Target, a PqqD family protein from Thermomonas sp.: MEHRRLRRSPDALATQVDGDIMMLVLSTGMYHSLSGVAARIWEVLETPSTLDEISARIAEEYGVSLEQCRMDTQAFLADLSRAGLVDDFA

Starting antibody Fv: VH: QVQLVQSGAEVKKPGASVKVSCKASGYFFLMYDTHWVRQAPGQGLEWMGRIRTDSGNTKYAPRLQDRVTMTRDTSTSTVYMELSSLRSEDTAVYYCASGLLLSLYWGQGTTVTVSS VL: DVVMTQSPLSLPVTLGQPASISCKSSQSLLDSQGANLLNWFQQRPGQSPRRLIYQISKRDPGVPDRFSGSGSGTDFTLKISRVEAEDVGVYYCLQLSRSSLLFGQGTRLEIK

Modelled complex:
Amino acid sequence: MEHRRLRRSPDALATQVDGDIMMLVLSTGMYHSLSGVAARIWEVLETPSTLDEISARIAEEYGVSLEQCRMDTQAFLADLSRAGLVDDFA
Amino acid sequence: QVQLVQSGAEVKKPGASVKVSCKASGYFFLMYDTHWVRQAPGQGLEWMGRIRTDSGNTKYAPRLQDRVTMTRDTSTSTVYMELSSLRSEDTAVYYCASGLLLSLYWGQGTTVTVSS
Amino acid sequence: DVVMTQSPLSLPVTLGQPASISCKSSQSLLDSQGANLLNWFQQRPGQSPRRLIYQISKRDPGVPDRFSGSGSGTDFTLKISRVEAEDVGVYYCLQLSRSSLLFGQGTRLEIK
């Protein structure tokens, strides 16, 4: 996963509502929402990004250790993939 | 590993207050909303409220809003729930739960007993 | 305010027989910000709740395939194809919404 480049799925529509991000997976009709640091990671994924790139930006922006941030970001990206919200950038 | 570790059991008298802590480890504390849920003996789960750990914003269940306060300390990755004016019906196991997207993690529970 | 209602509240089942638990929401979850967040949890005696099903129908890792979830809109169902002794406990439907956790009242599954 560390050198895989991930992107927002084209099957996902997203919009901001009251500082949260609301998302709809078009093929399944499933809704999701993100807030806080999770919403910030979604914003970073406007540009296809690797785990290391995302983790470095988040760790710097929030003043947290890179290794903890990388572990947590990896777990979150796995959830996004299982939800159909991100996939590999070709 | 993701862990939510709660403070120990408490015995209180009616009219007192209790403050239960929930310390998060193994994940980025600011990514999750933290909820408090209680369960009286032999009863179902009752949602008490939640706190957004990044902002500190709270929402409480209407039945409890006059008596419950939730706070967080980002430097220790800890959330607190305080319930005041305790009554015997507040005897329960109190759980913290942290949720993000498809994940929901639970603390081990804190038994609070209110007796005279 | 969305209310989650489970039925039945008590479910005695013979070992090896199927079980079915219904959960209904007072409003469509699509209209209430997150229909896909409907979960089913199992609470064994003396333990914290644990997740079985997320996103209406997806099993959590390690959950036996005898558990299945279905439903849409306001009506959701958890099925156990063949009840085993280890399935004793209380089952909750739970919605993780933007602002709260919403629970059904719980269904107590017992072996008769």
């Amino acid at each position: 996963m560390e050198h895989r480049r991930l992107r927002r799925s084209p099957d996902a529509l997203a919009t901001q509502v009251d500082g949260d991000i609301m998302m709809l997976v078009l093929s399944t009709g499933m809704y999701h929402s993100l807030s806080g640091v999770a919403a910030r990671i979604w914003e970073v994924l406007e540009t296809p990004s690797t785990l290391d790139e995302i983790s470095a930006r988040i760790a710097e922006e929030y003043g947290v250790s890179l290794e903890q941030c990388r572990m947590d970001t990896q777990a979150f990206l796995a959830d996004l993939s299982r939800a159909g919200l991100v996939d590999d950038f070709a | 590993q993701v862990q939510l570790v709660q403070s120990g059991a408490e015995v209180k008298k009616p009219g007192a207050s209790v403050k239960v802590s929930c310390k998060a480890s193994g994940y980025f504390f600011l990514m999750y909303d933290t909820h408090w849920v209680r369960q009286a003996p032999g009863q179902g789960l009752e949602w008490m409220g939640r706190i957004r750990t990044d902002s500190g914003n709270t929402k409480y269940a209407p039945r409890l809003q006059d008596r419950v306060t939730m706070t967080r300390d980002t430097s220790t990755s800890t959330v607190y729930m305080e319930l005041s004016s305790l009554r015997s019906e507040d005897t329960a196991v109190y759980y913290c739960a942290s949720g993000l997207l498809l994940s929901l993690y639970w603390g081990q529970g804190t038994t609070v007993t209110v007796s005279s | 305010d969305v209310v989650m209602t489970q039925s039945p509240l008590s479910l005695p089942v013979t070992l090896g027989q199927p079980a079915s638990i219904s959960c209904k929401s007072s409003q469509s979850l699509l209209d209430s910000q997150g229909a896909n967040l409907l979960n089913w949890f199992q609470q064994r005696p003396g333990q914290s709740p644990r997740r079985l099903i997320y996103q209406i129908s997806k099993r959590d890792p390690g959950v036996p395939d005898r558990f299945s979830g279905s439903g849409s809109g306001t009506d959701f169902t958890l099925k156990i194809s063949r009840v085993e002794a280890e399935d004793v406990g209380v089952y909750y439907c739970l919605q993780l919404s933007r602002s709260s956790l919403l629970f059904g009242q719980g269904t107590r599954l017992e072996i008769k």

H: and L: mark the binder's heavy and light chains, each numbered sequentially; unprefixed residues belong to the target. The site spans a helical face, including V37, A38, F76 and D79, and strands carrying D20, M22, M30 and Y31. Initially the heavy chain covers the helices, while the light chain lies against the strands. Every structure and outcome here is computed, and none is measured.

## Variant 1

H:F28V/L:R98L replaces a ring nestled against V37, I58, Y62, V64 and D72, and an arginine that pairs with D20 and touches S33. Predicted affinity falls sharply. The model finds no reliable arrangement for the complex, so the cost cannot be assigned to either substitution.

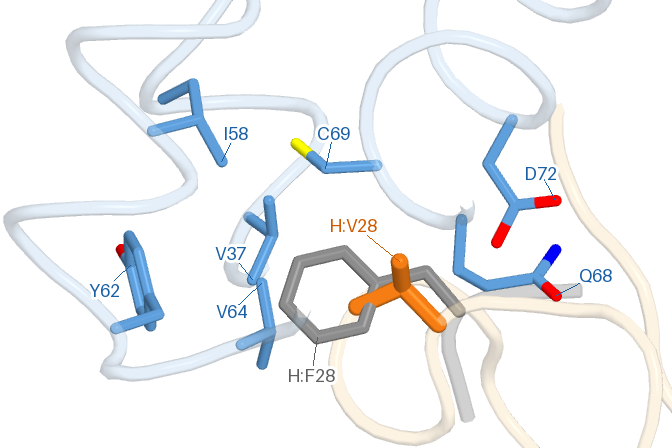
H:F28V near V37, I58, Y62 and D72, with the old side chain gray, the new one orange and target residues blue. Only one of the repeated predictions is pictured each time, with dashes for its possible hydrogen bonds; the text goes by what most predictions agree on, which may be fewer bonds.

## Variant 2

H:M31A/L:N36A trims side chains touching V37 and F76, and M30 and Y31, respectively. The pair is predicted to bind much better and becomes the parent sequence. H:A31 meets A38, and L:A36 keeps Y31. The binder shifts: H:F28 gains I41 and T73 but loses V64 and its backbone hydrogen bond to D72, while H:L30 reaches V37. Smaller side chains may let it settle more snugly.

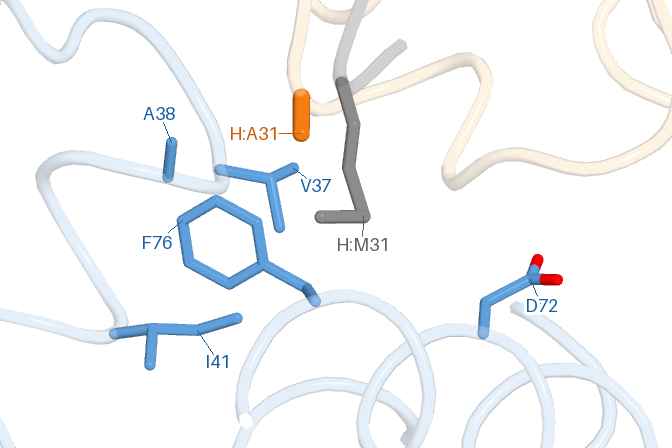
H:M31A among V37, A38, I41 and F76.

## Variant 3

H:D33E/H:L101T/L:Q33L alters an aspartate grazing S35, a leucine against H32, D79, L80, A83 and L85, and a glutamine on M22. This variant is less likely to bind, by the model. H:E33 still grazes S35, and L:L33 adds Y31. H:T101 hydrogen-bonds to D79 but gives up L80, A83 and L85, probably a poor trade on this nonpolar patch.

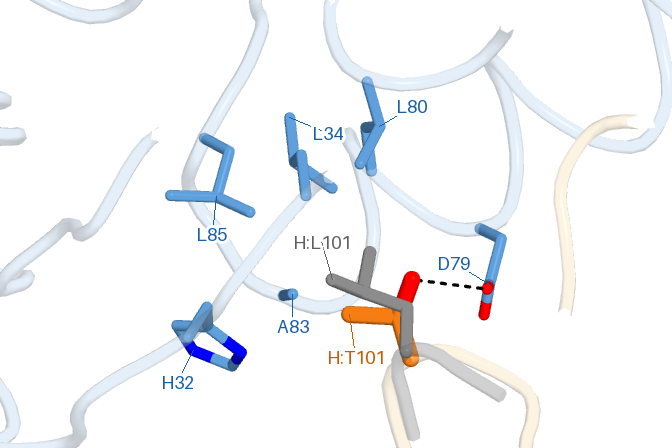
H:L101T beside H32, D79, L80, A83 and L85.

## Variant 4

H:Y32R replaces a ring resting on F76. The substitution is predicted to be very harmful. Arginine only brushes S33, H:L101 loses A83 and L85, and H:L102 trades D79 for H32. The aromatic contact likely helps hold the neighboring CDR-H3 loop in place.

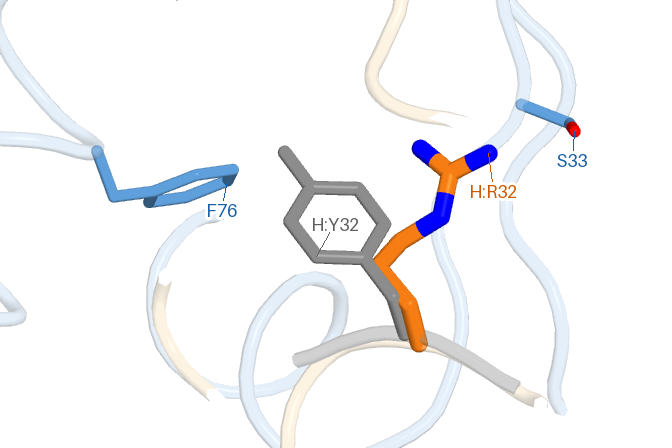
H:Y32R with S33 and F76.

## Variant 5

H:S103R enlarges a serine that has no stable target contact in the parent sequence. Predicted affinity drops steeply. Arginine finds no partner either, yet H:L101 and H:L102 change contacts as in variant 4, suggesting that the long, charged side chain disturbs the loop.

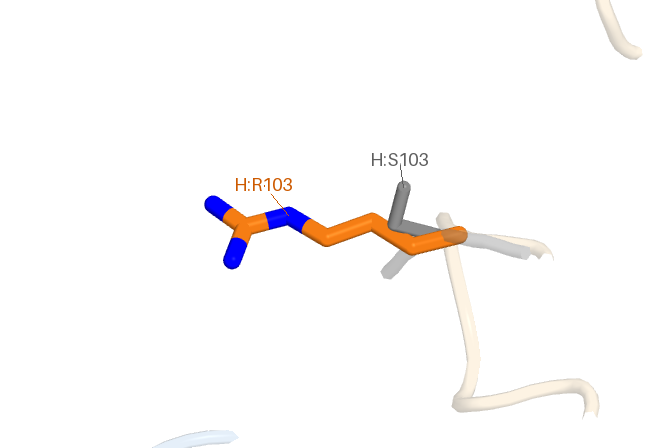
H:S103R, with no target residue close enough to draw.

## Variant 6

H:N57G/L:Q33F/L:S100Q changes the glutamine on M22 and two residues without lasting target contacts. The combination is predicted to be harmless but no help, and is not kept. L:F33 spreads over L13, A14, T15, M22, M23, L24 and Y31, with a backbone hydrogen bond to Y31. H:L102 loses D79 and R82, perhaps offsetting that gain.

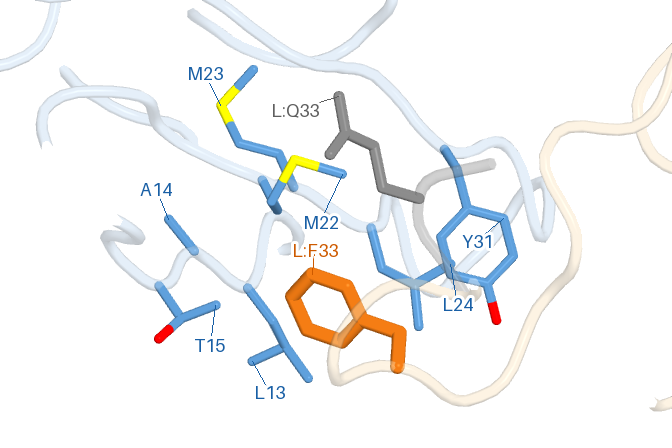
L:Q33F near L13, M22, L24 and Y31, with the old binder laid onto the new pose.

## Variant 7

L:Q33F/L:K58T/L:R98G replaces the same glutamine, a lysine against M30, and an arginine that now only skims V17, D18, D20 and M22. The model predicts better binding, and this becomes the parent sequence. L:F33 again covers the strands, while L:A35 and L:L37 gain Y31. L:T58 grazes M30, and L:G98 has no steady partner. Burying the ring on a largely nonpolar surface plausibly helps, though no variant tests it alone.

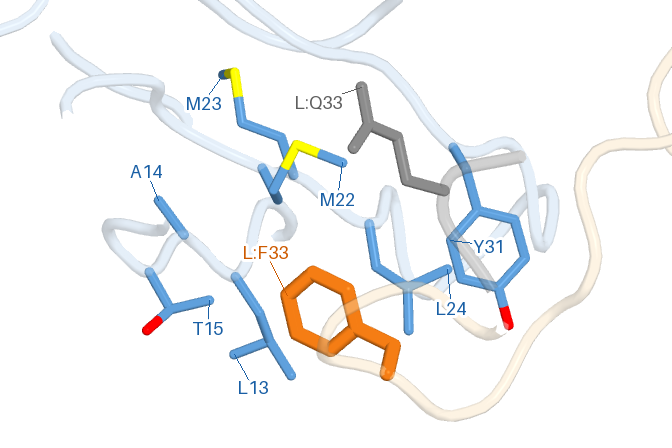
L:Q33F against L13, T15, M22, L24 and Y31, with the old binder overlaid on the new pose.

## Variant 8

H:R52M/L:Y54F/L:T58F changes an arginine salt-bridged to D20, a framework tyrosine on M30, and the threonine grazing M30. Predicted affinity holds about level, so the parent sequence stays. H:M52 merely brushes S35, both phenylalanines contact M30, and L:F58 adds G29. Either the salt bridge matters little or the added packing compensates.

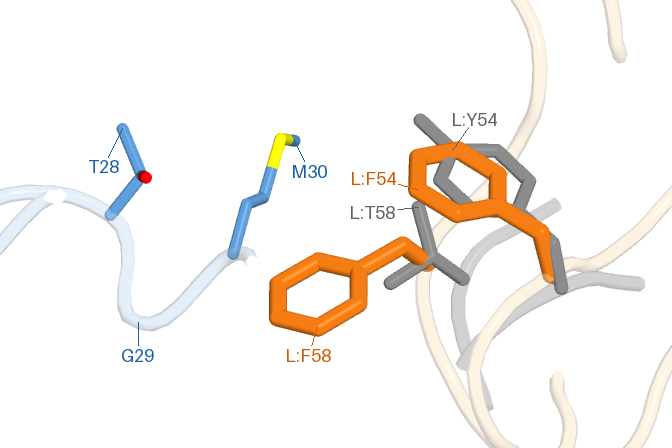
L:T58F and L:Y54F beside T28, G29 and M30.

## Variant 9

H:D54K/L:L37Y alters a leucine on Y31 and an aspartate that lies against G36, V37 and Y62 and hydrogen-bonds to the V37 backbone. By the model, binding becomes far less likely. No dependable pose emerges. Lysine cannot accept that hydrogen bond, and tyrosine may crowd Y31, but both explanations are conjecture.

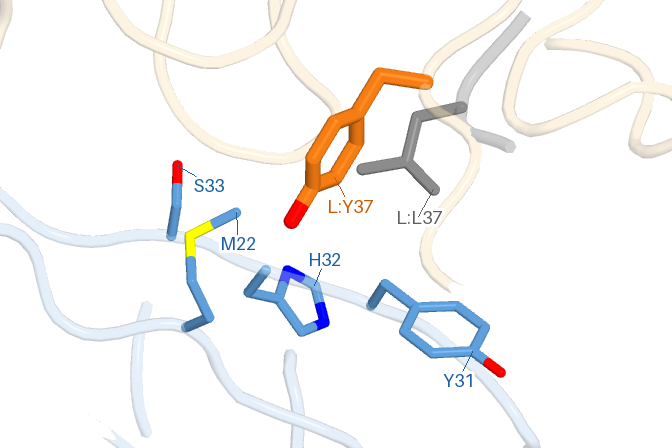
L:L37Y near M22, Y31, H32 and S33, with the variant laid onto the earlier design's pose.

## Variant 10

H:R52H/L:A35L replaces the D20 partner and an alanine on Y31. The variant is predicted to bind much worse. H:H52 only grazes S35, and L:L35 sits loosely by L24, G29 and Y31. H:L101 loses L85. Since variant 8 tolerates losing the salt bridge, the leucine's bulk is a suspect, though histidine may contribute.

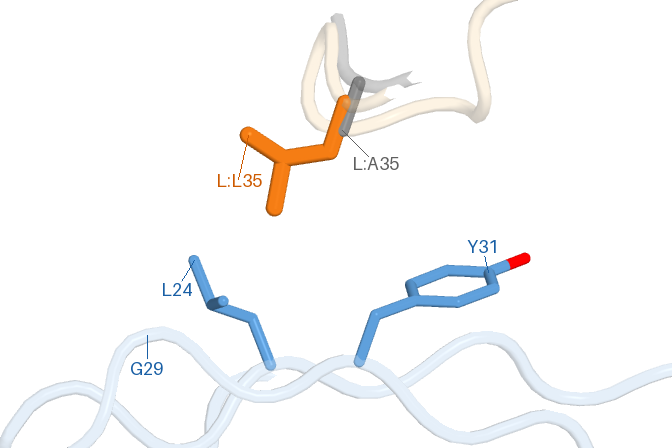
L:A35L by L24, G29 and Y31.

## Variant 11

H:D54L/L:S32G changes the aspartate bonded to the V37 backbone and a serine lightly touching T15, V17 and M22. A large fall in predicted affinity follows. H:L54 keeps V37 and Y62 but loses G36 and the hydrogen bond; L:G32 still skims T15 and V17. As in variant 9, the missing acceptor may matter, although glycine could also loosen CDR-L1.

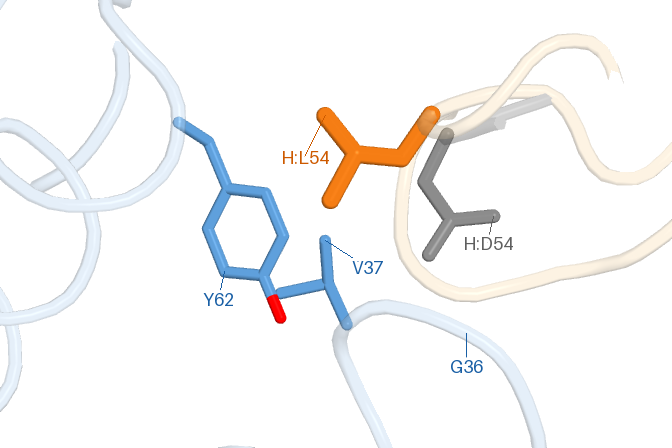
H:D54L beside G36, V37 and Y62.

## Variant 12

H:F28L/H:Y32L/L:F33Y changes three rings: one on V37, I41, D72 and T73, one on F76, and one across the strands. Together they are predicted to be very harmful. H:L28 retains only V37 and D72, H:L32 loses its hold, and L:Y33 keeps just M22. The leucines probably lack the rings' reach, and the hydroxyl may resist burial.

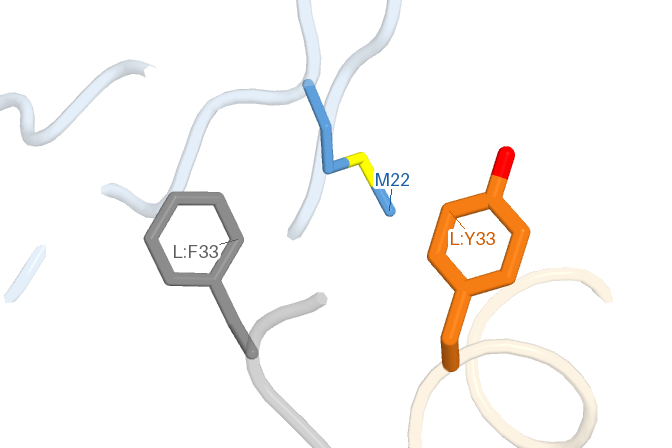
L:F33Y near M22, with the old binder laid onto the new pose.

## Variant 13

H:A31L/L:D31S/L:F33M replaces the alanine on A38, an aspartate against Y31, and the ring on the strands. Predicted binding is much worse. L:S31 loses contact, and L:M33 hardly reaches Y31. H:L31 adds V37 and D72, but the binder shifts, and H:F28 loses I41 and T73. Both lost strand packing and added bulk could be responsible.

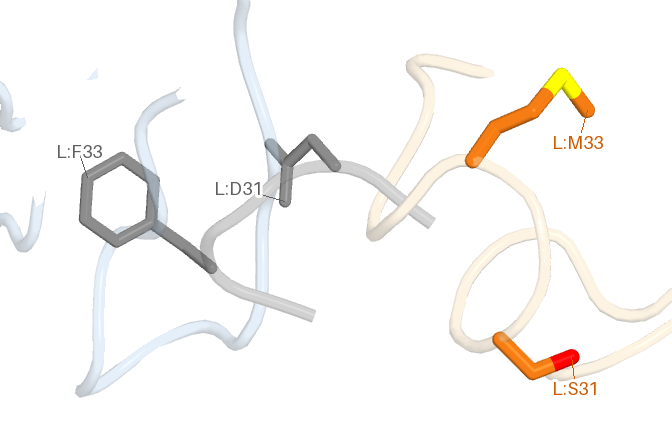
L:F33M and L:D31S, with the old binder laid onto the new pose and no target residue close enough to draw.

## Variant 14

H:A31F alone enlarges the alanine on A38. Predicted affinity falls a long way. The new ring contacts V37, I41 and F76, but H:F28 loses I41 and T73, and H:Y32 loses F76. It appears to displace its neighbors from their sites, consistent with the results for methionine and leucine here.

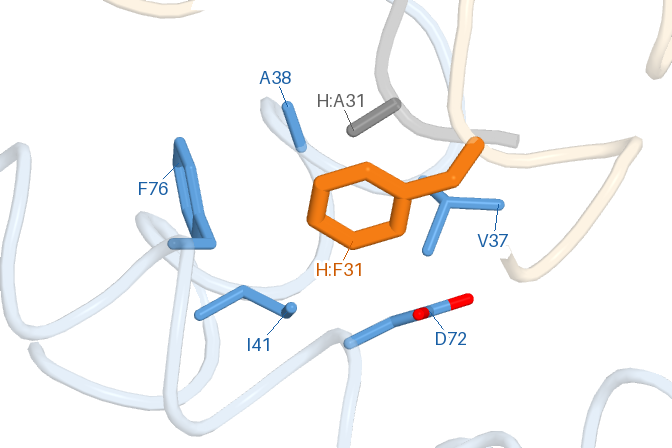
H:A31F among V37, A38, I41 and F76.

## Variant 15

H:L104F changes a CDR-H3 leucine with no consistent target contact. The substitution is predicted to be helpful and is kept. Phenylalanine makes no steady contact either, so the contacts do not explain the gain; it might support the loop from within.

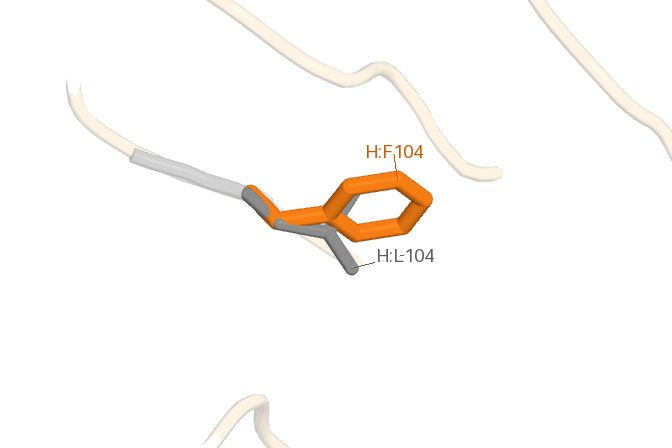
H:L104F, with no target residue near enough to show.

## What the predictions favor

The best design, variant 15, carries H:M31A/H:L104F/L:Q33F/L:N36A/L:K58T/L:R98G. It has a confidently modelled interface and is predicted to bind far better than the start.

Final sequence: VH: QVQLVQSGAEVKKPGASVKVSCKASGYFFLAYDTHWVRQAPGQGLEWMGRIRTDSGNTKYAPRLQDRVTMTRDTSTSTVYMELSSLRSEDTAVYYCASGLLLSFYWGQGTTVTVSS VL: DVVMTQSPLSLPVTLGQPASISCKSSQSLLDSFGAALLNWFQQRPGQSPRRLIYQISTRDPGVPDRFSGSGSGTDFTLKISRVEAEDVGVYYCLQLSGSSLLFGQGTRLEIK

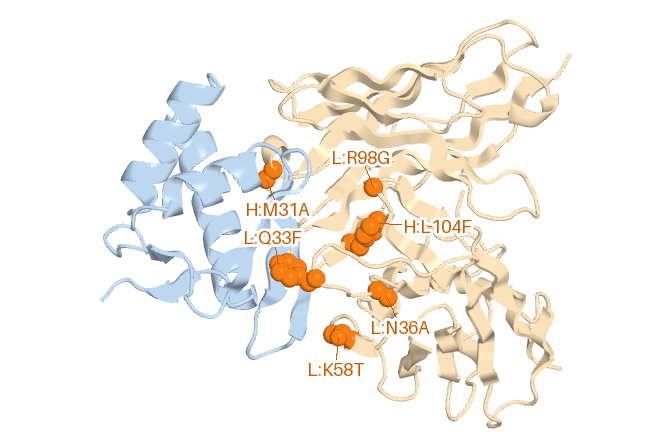
The final complex, with the target pale blue, the binder pale orange and side chains that differ from the start as orange spheres.

On the helices, the predictions favor aromatic rings at H:28, against V37, I41 and F76, and at H:32, against F76, with a small alanine at H:31 facing A38. They also favor leucine at H:101 for L80, A83 and L85, supported by H:L102, and aspartate at H:54 to accept a hydrogen bond from the V37 backbone. Away from the contacts, phenylalanine suits H:104.

On the strands, they favor phenylalanine at L:33 over L13, M22, L24 and Y31, with alanine at L:35 beside Y31. L:Q55 hydrogen-bonds to the G29 and Y31 backbone, though it is never varied. The H:R52 salt bridge to D20 may be replaceable.

The clearest things to avoid are bulk at H:31 and arginine at H:32 or H:103, each predicted to be harmful in a single substitution. The other side-chain preferences rest on combined substitutions and are less certain.